# Interface changes in a minibinder against an archaeal Toprim domain-containing protein

The starting design was a 68-residue minibinder that sat against an archaeal Toprim domain-containing protein through its second and third helices and the loop preceding them.

Target sequence: MELETVEEWALSLAASKLPVIVEGKRDVSSLKELGVEHVFCLNKEPLYKVIETMASHSKKVVLLTDFDKEGKKLYGVLSSGLSRHGVVVDRFYREWLQKNTEASTIEGLKAT

Starting binder sequence: QQEEEEEEEDGENRKYENDEEFLRALGRLNARRLRRRGASEEAFREHEAYIRRKLREYYARMARAAAQ

Structure prediction before any mutation:
């Protein structure tokens, strides 16, 4: 399966039925505009709660924090926390965006 | 001079060697993020209490292991 566009990426992600974690409400809105509905944002929640909540409901998640320095730090900590609770963090959808788009944020996907 | 600056991946590929290292990183990042987002004081206290409890549990496990 080879994805060529952000639209194809979004359709694939939606079809996977994997829950998607993003940083904020603007990111949620951007993904929903692309048809991705199973989206949860960190918003103002303590990070430990997000980790434990996802671990109680899912065995595999997609983690889409921003691609800047701070978003990468957040990804590292969250992915480690989720893994420590037995949750697999899918890397395909995030890495595809990093490789195939110039967006620095999830909300910025619409401008590409 | 001889000491090469070790370039650790501080980003998305960072691995934590033990629970203490992880918990301290989680606490620092959470505090920075919640302040930036304007989170409630209760959210800060709740996360701080969680980190403190988990560190205490970690040190207790380490003390028991060392006594064996």
């Amino acid at each position: 399966m080879e994805l060529e566009t952000v639209e194809e990426w979004a359709l694939s992600l939606a079809a996977s039925k994997l829950p998607v974690i993003v940083e904020g409400k603007r990111d949620v809105s951007s993904l929903k505009e692309l048809g991705v509905e199973h989206v949860f944002c960190l918003n103002k929640e303590p990070l430990y709660k997000v980790i434990e909540t996802m671990a109680s409901h899912s065995k595999k998640v997609v983690l889409l924090t921003d691609f800047d320095k701070e978003g990468k730090k957040l990804y590292g900590v969250l992915s480690s926390g989720l893994s420590r609770h037995g949750v697999v963090v899918d890397r395909f959808y995030r890495e595809w965006l990093q490789k195939n788009t110039e967006a620095s944020t999830i909300e910025g996907l619409k401008a590409t | 001079q001889q000491e090469e600056e070790e370039e650790e991946e501080d980003g998305e590929n960072r691995k934590y060697e033990n629970d203490e290292e992880f918990l301290r990183a989680l606490g620092r990042l959470n505090a920075r993020r919640l302040r930036r987002r304007g989170a409630s004081e209760e959210a800060f206290r709740e996360h701080e209490a969680y980190i403190r409890r988990k560190l205490r549990e970690y040190y207790a496990r380490m003390a028991r292991a060392a006594a064996q």

All structures and outcomes here were computed, and none was checked by experiment.

Binder helix 2 laid Phe22, Leu26 and Leu29 across a hydrophobic patch around target Leu47, Leu74 and Val77. Helix 3 met the target from Pro46 to Glu52, while the loop placed binder Glu12 among target Lys72, Tyr75, Arg94 and Gln98. Every change below was made in the binder.

## p.Asn30Leu + p.Glu46Lys

Computed binding went down sharply with p.Asn30Leu + p.Glu46Lys. Binder Asn30 had hydrogen-bonded to the backbone of target Leu47, and binder Glu46 had formed a hydrogen bond with target Tyr48 and a salt bridge with Lys49. The variant could not be placed reliably. Leucine's lack of a polar group or lysine's repulsion from target Lys49 could have been responsible.

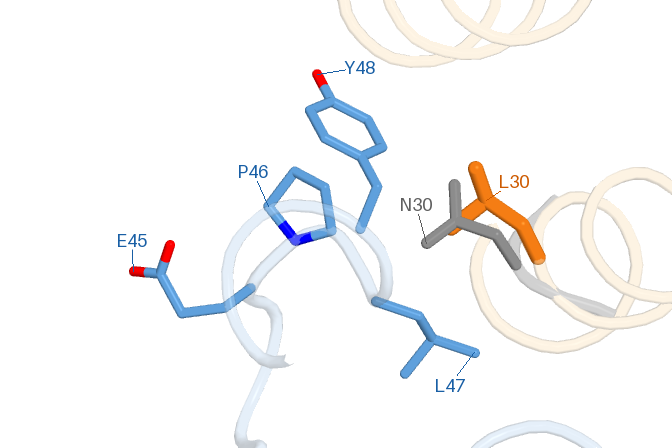
The p.Asn30Leu site with target Glu45, Pro46, Leu47 and Tyr48, showing the old side chain in gray, the new one in orange and target residues in blue. Here and below, any dashes link polar atoms that lie close in one sampled model; a bond that most other predictions lack is treated as absent in the text.

## p.Asn13Lys + p.Phe22Asn

The p.Asn13Lys + p.Phe22Asn variant was far less likely to bind, by the model. Binder Phe22 had rested against target Val77, Ser80, Gly81 and Arg84, and binder Asn13 had hydrogen-bonded to target Arg91. No trustworthy binding arrangement emerged. A small amide probably covered the ring's site poorly, although the new lysine may also have contributed.

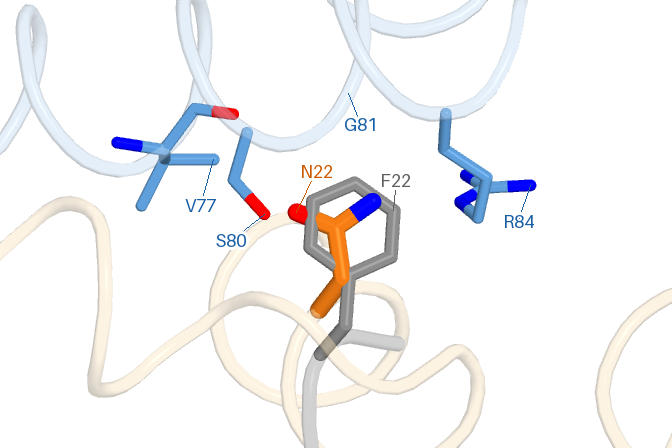
The p.Phe22Asn site with target Val77, Ser80, Gly81 and Arg84.

## p.Leu29Ile + p.Ala43Ile

Predicted affinity increased with p.Leu29Ile + p.Ala43Ile, and this variant became the running best. Binder Ile29 stayed against target Leu74 and Val77 but traded Leu47 for Lys73. Binder Ile43 settled onto target Pro46, which alanine had only grazed. Elsewhere, binder Asp10 gained contact with target Lys73, and binder Asn13 lost its bond to target Arg91. A closer hydrophobic fit may explain the gain, but neither change was tested alone.

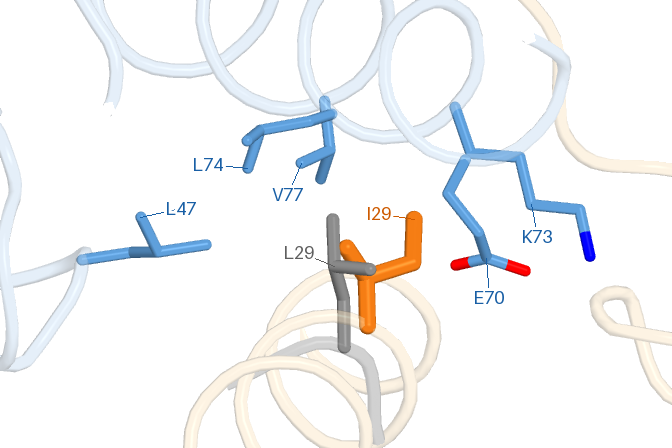
The p.Leu29Ile site with target Leu47, Lys73, Leu74 and Val77.

## p.Gln2Thr + p.Glu12Lys

The pair p.Gln2Thr + p.Glu12Lys was predicted to be harmful. Binder position 2 had no lasting target contact in either form. Binder Glu12 had lain against target Lys72 and Tyr75, with a backbone hydrogen bond to Lys72, a salt bridge to Arg94 and a hydrogen bond to Gln98. Lysine merely brushed target Lys72 and Gly76, suggesting that a positive charge suited these basic surroundings poorly.

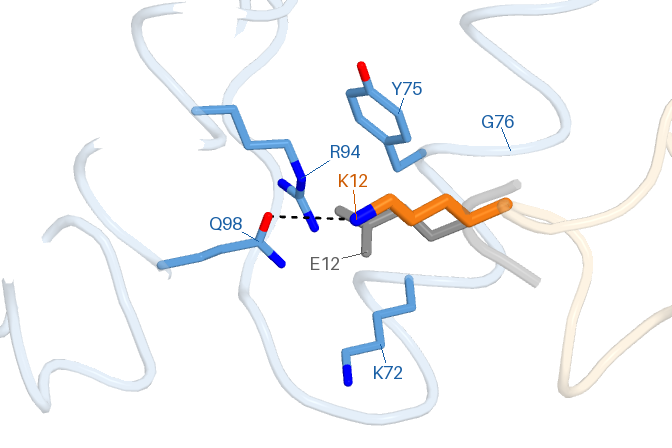
The p.Glu12Lys site with target Lys72, Tyr75, Arg94 and Gln98.

## p.Asn30Ser

With p.Asn30Ser, computed binding went up, and the change joined the running best. Like asparagine, serine touched target Leu47 and hydrogen-bonded to its backbone. Nearby, binder Leu34 gained contact with target Glu45, and binder Arg33 exchanged contacts with target Glu45 and Leu47 for ones with Glu23 and Leu42. The shorter side chain may have let the helix settle better while preserving the hydrogen bond.

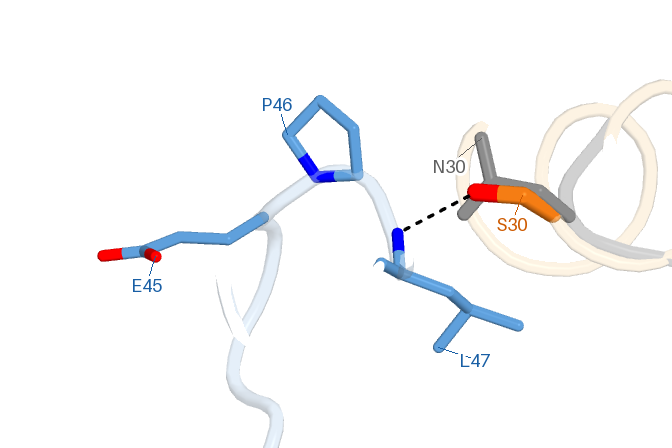
The p.Asn30Ser site with target Glu45, Pro46 and Leu47.

## p.Phe22Tyr

The change p.Phe22Tyr was predicted to be harmless, but brought no gain and was not kept. Tyrosine covered the same target residues, Val77, Ser80, Gly81 and Arg84, although binder Leu34 lost contact with target Lys44. The shared aromatic ring apparently mattered more than the added hydroxyl.

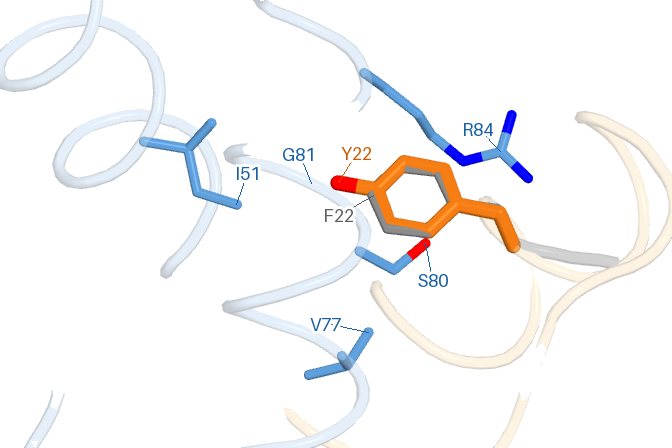
The p.Phe22Tyr site with target Ile51, Val77, Ser80, Gly81 and Arg84.

## p.Glu12Gln

Predicted affinity held steady with p.Glu12Gln, so the running best retained glutamate. Glutamine preserved the contacts with target Lys72, Tyr75 and Gln98, and replaced the salt bridge to Arg94 with a hydrogen bond. This suggested that the site needed a hydrogen-bonding partner of suitable length, with negative charge optional.

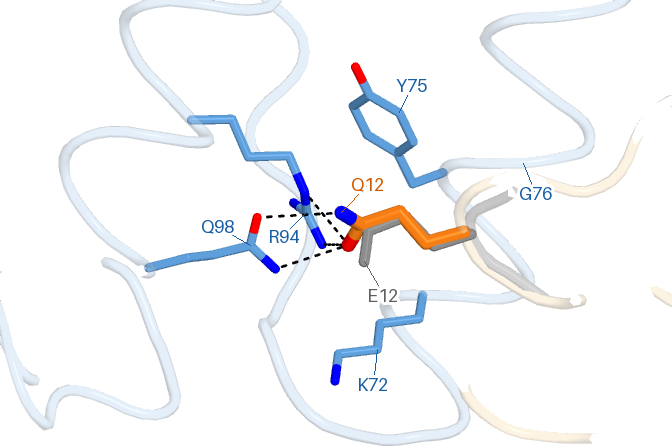
The p.Glu12Gln site with target Lys72, Tyr75, Arg94 and Gln98.

## p.Asp10Ser + p.Leu26Ile

Combining p.Asp10Ser + p.Leu26Ile decreased predicted affinity. Serine scarcely reached target Lys73, where aspartate had rested. Binder Ile26 still met target Leu47 and Val77, though its branching near the backbone may have altered the fit. The contacts did not settle which change was responsible.

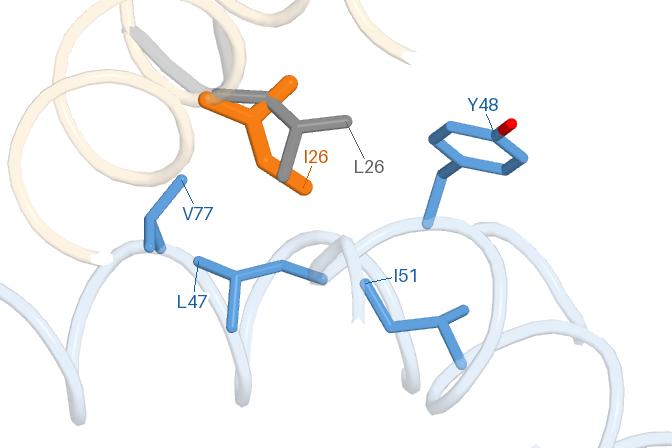
The p.Leu26Ile site with target Leu47, Tyr48, Ile51 and Val77.

## p.Phe22Asp + p.Arg36Ala

A large drop in computed binding followed p.Phe22Asp + p.Arg36Ala. Binder Asp22 formed a hydrogen bond to target Ser80 and a salt bridge to Arg84, but gave up the ring's contacts with Val77 and Gly81. Alanine at binder position 36 removed a salt bridge to target Glu70. The new polar contacts apparently could not make up for these combined losses.

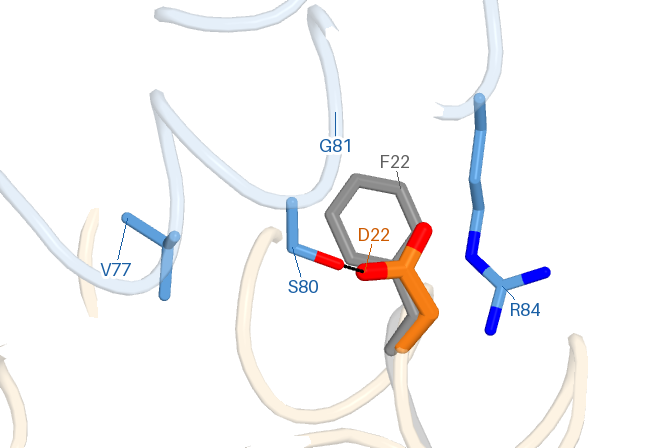
The p.Phe22Asp site with target Val77, Ser80, Gly81 and Arg84.

## p.Tyr59Asp

By the model, the p.Tyr59Asp variant was about as likely to bind as the running best, which stayed in place. Neither residue at this helix 3 position made lasting contact with the target, probably explaining why such different chemistry was tolerated.

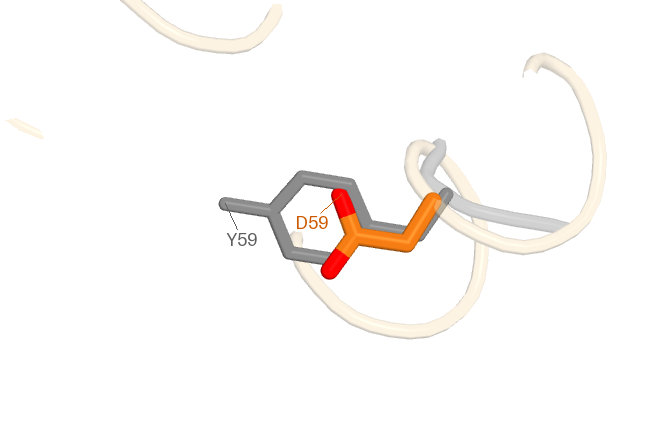
The p.Tyr59Asp site, with no target residue near enough to draw.

## p.Gly11Tyr

Computed binding hardly moved with p.Gly11Tyr, and glycine stayed. Tyrosine lay against target Lys69, Lys72 and Lys73, whereas glycine had only skimmed the surface. However, binder Asp10 lost contact with target Lys73, and binder Glu12 lost its backbone hydrogen bond to target Lys72. Gains and losses within the loop may have cancelled.

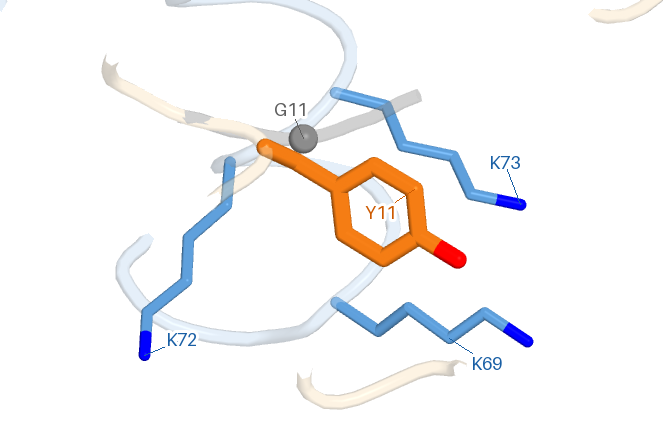
The p.Gly11Tyr site with target Lys69, Lys72 and Lys73.

## p.Asn13Gly + p.His47Asn

Together, p.Asn13Gly + p.His47Asn were predicted to be harmless, and were not carried forward. Binder Asn13 by then had only marginal contact with target Arg91, so glycine probably had little to lose. Binder Asn47 met target Pro46 as histidine had, and binder Arg37 gained a backbone hydrogen bond with target Lys44.

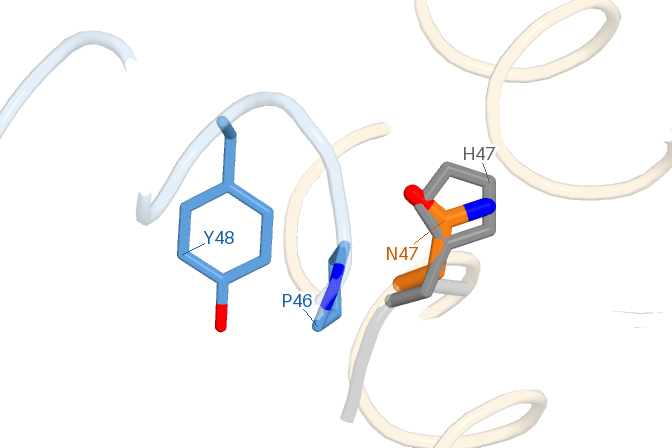
The p.His47Asn site with target Pro46 and Tyr48.

## p.Arg33Tyr

The change p.Arg33Tyr left predicted affinity about level and was not adopted. Tyrosine kept arginine's contacts with target Leu42 and Leu74 but lost its hydrogen bonds to the backbone of Glu23 and Asn43. Packing may have been this position's main contribution, or a new salt bridge from binder Arg36 to target Glu23 may have compensated.

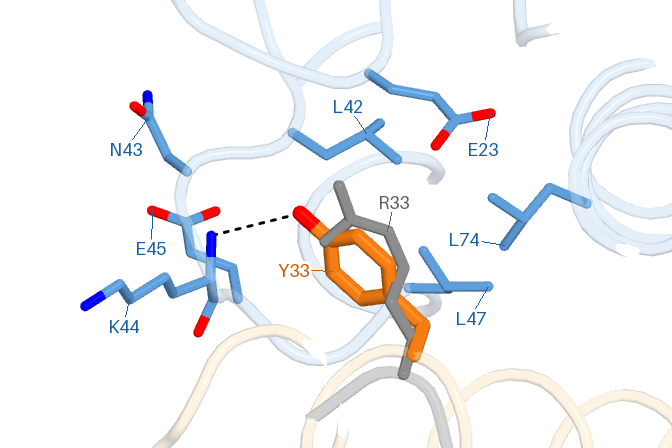
The p.Arg33Tyr site with target Glu23, Leu42, Asn43 and Leu74.

## p.Asp10Asn

With p.Asp10Asn, computed binding was essentially unchanged, and the running best kept aspartate. Asparagine made no stable contact with target Lys73, so that contact appeared dispensable. This pointed toward p.Leu26Ile as the costly half of the earlier pair, without proving it.

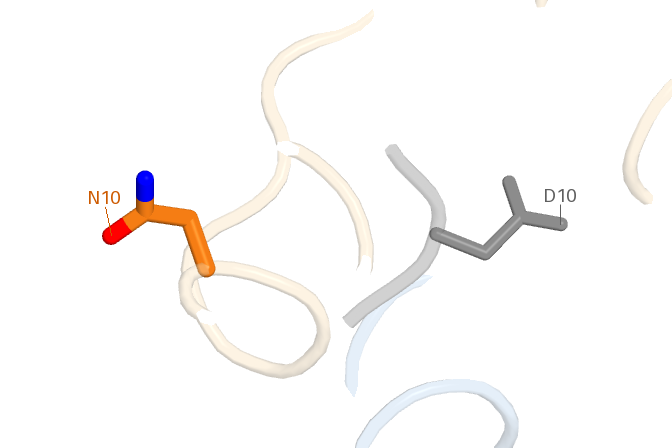
The p.Asp10Asn site, with the old binder overlaid on the new pose and no target residue near enough to draw.

## p.Ile29Phe

The model made binding less likely with p.Ile29Phe. Isoleucine had contacted target Lys73 and Val77, whereas phenylalanine met Leu47, Lys73 and Leu74. Binder Arg32 lost its salt bridge to target Glu70, and binder Arg33 and Asp10 lost contact with target Leu74 and Lys73, respectively. The ring was probably too bulky for a site that had accommodated leucine and isoleucine.

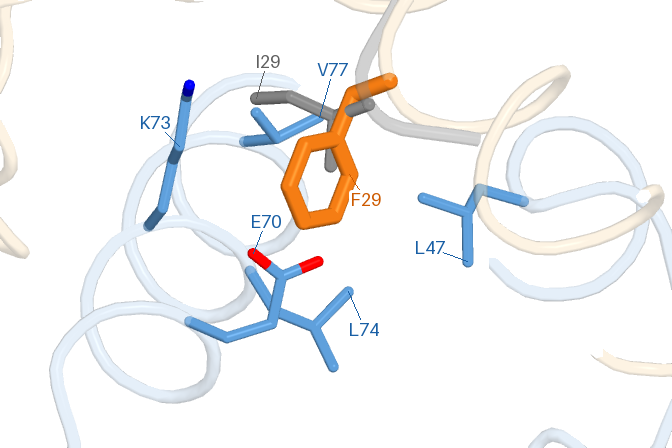
The p.Ile29Phe site with target Leu47, Glu70, Lys73, Leu74 and Val77.

## p.Arg37Tyr

Predicted affinity was much the same with p.Arg37Tyr, which was not retained. Arginine had only grazed target Glu23, Asn43 and Lys44. Tyrosine leaned on target Lys44, but binder Leu34 lost that contact, and binder Arg33 lost its hold on target Asn43 and Leu74. The exchange appeared roughly even.

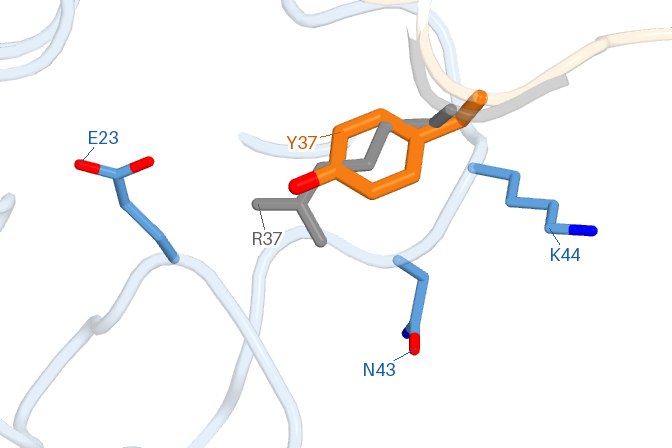
The p.Arg37Tyr site with target Glu23, Asn43 and Lys44.

## p.Leu29Ile + p.Asn30Ser + p.Ala43Ile

The best design overall carried p.Leu29Ile + p.Asn30Ser + p.Ala43Ile. Its computed binding was far above that of the starting design, and its interface was predicted with confidence.

Final binder sequence: QQEEEEEEEDGENRKYENDEEFLRALGRISARRLRRRGASEEIFREHEAYIRRKLREYYARMARAAAQ

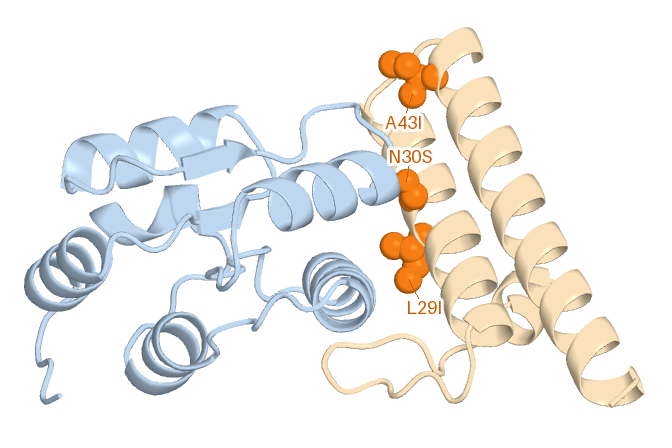
The whole final complex, with the target in pale blue, the binder in pale orange and side chains that differ from the start as orange spheres.

## What the predictions favored against this target

The predictions favored a hydrophobic helix face over target Leu47 and Val77, with an aromatic ring at binder position 22, leucine at 26 and a medium-sized aliphatic residue at 29. Serine was preferred at binder position 30, hydrogen-bonded to the backbone of target Leu47, and was the only improvement isolated. Binder Ile43 covered target Pro46, though its contribution was never separated from that of Ile29.

Around this core, glutamate or glutamine at binder position 12 engaged target Arg94 and Gln98. The best design also held salt bridges from binder Asp19 to target Arg84, binder Arg32 and Arg36 to target Glu70, and binder Glu46 to target Lys49. Binder positions 10, 11, 13, 33, 37, 47 and 59 each tolerated a replacement without gain.

The predictions argued against a bulky ring at binder position 29. Less certainly, because these came in paired changes, they disfavored small polar residues at 22, lysine at 12 or 46, leucine at 30, isoleucine at 26 and alanine at 36.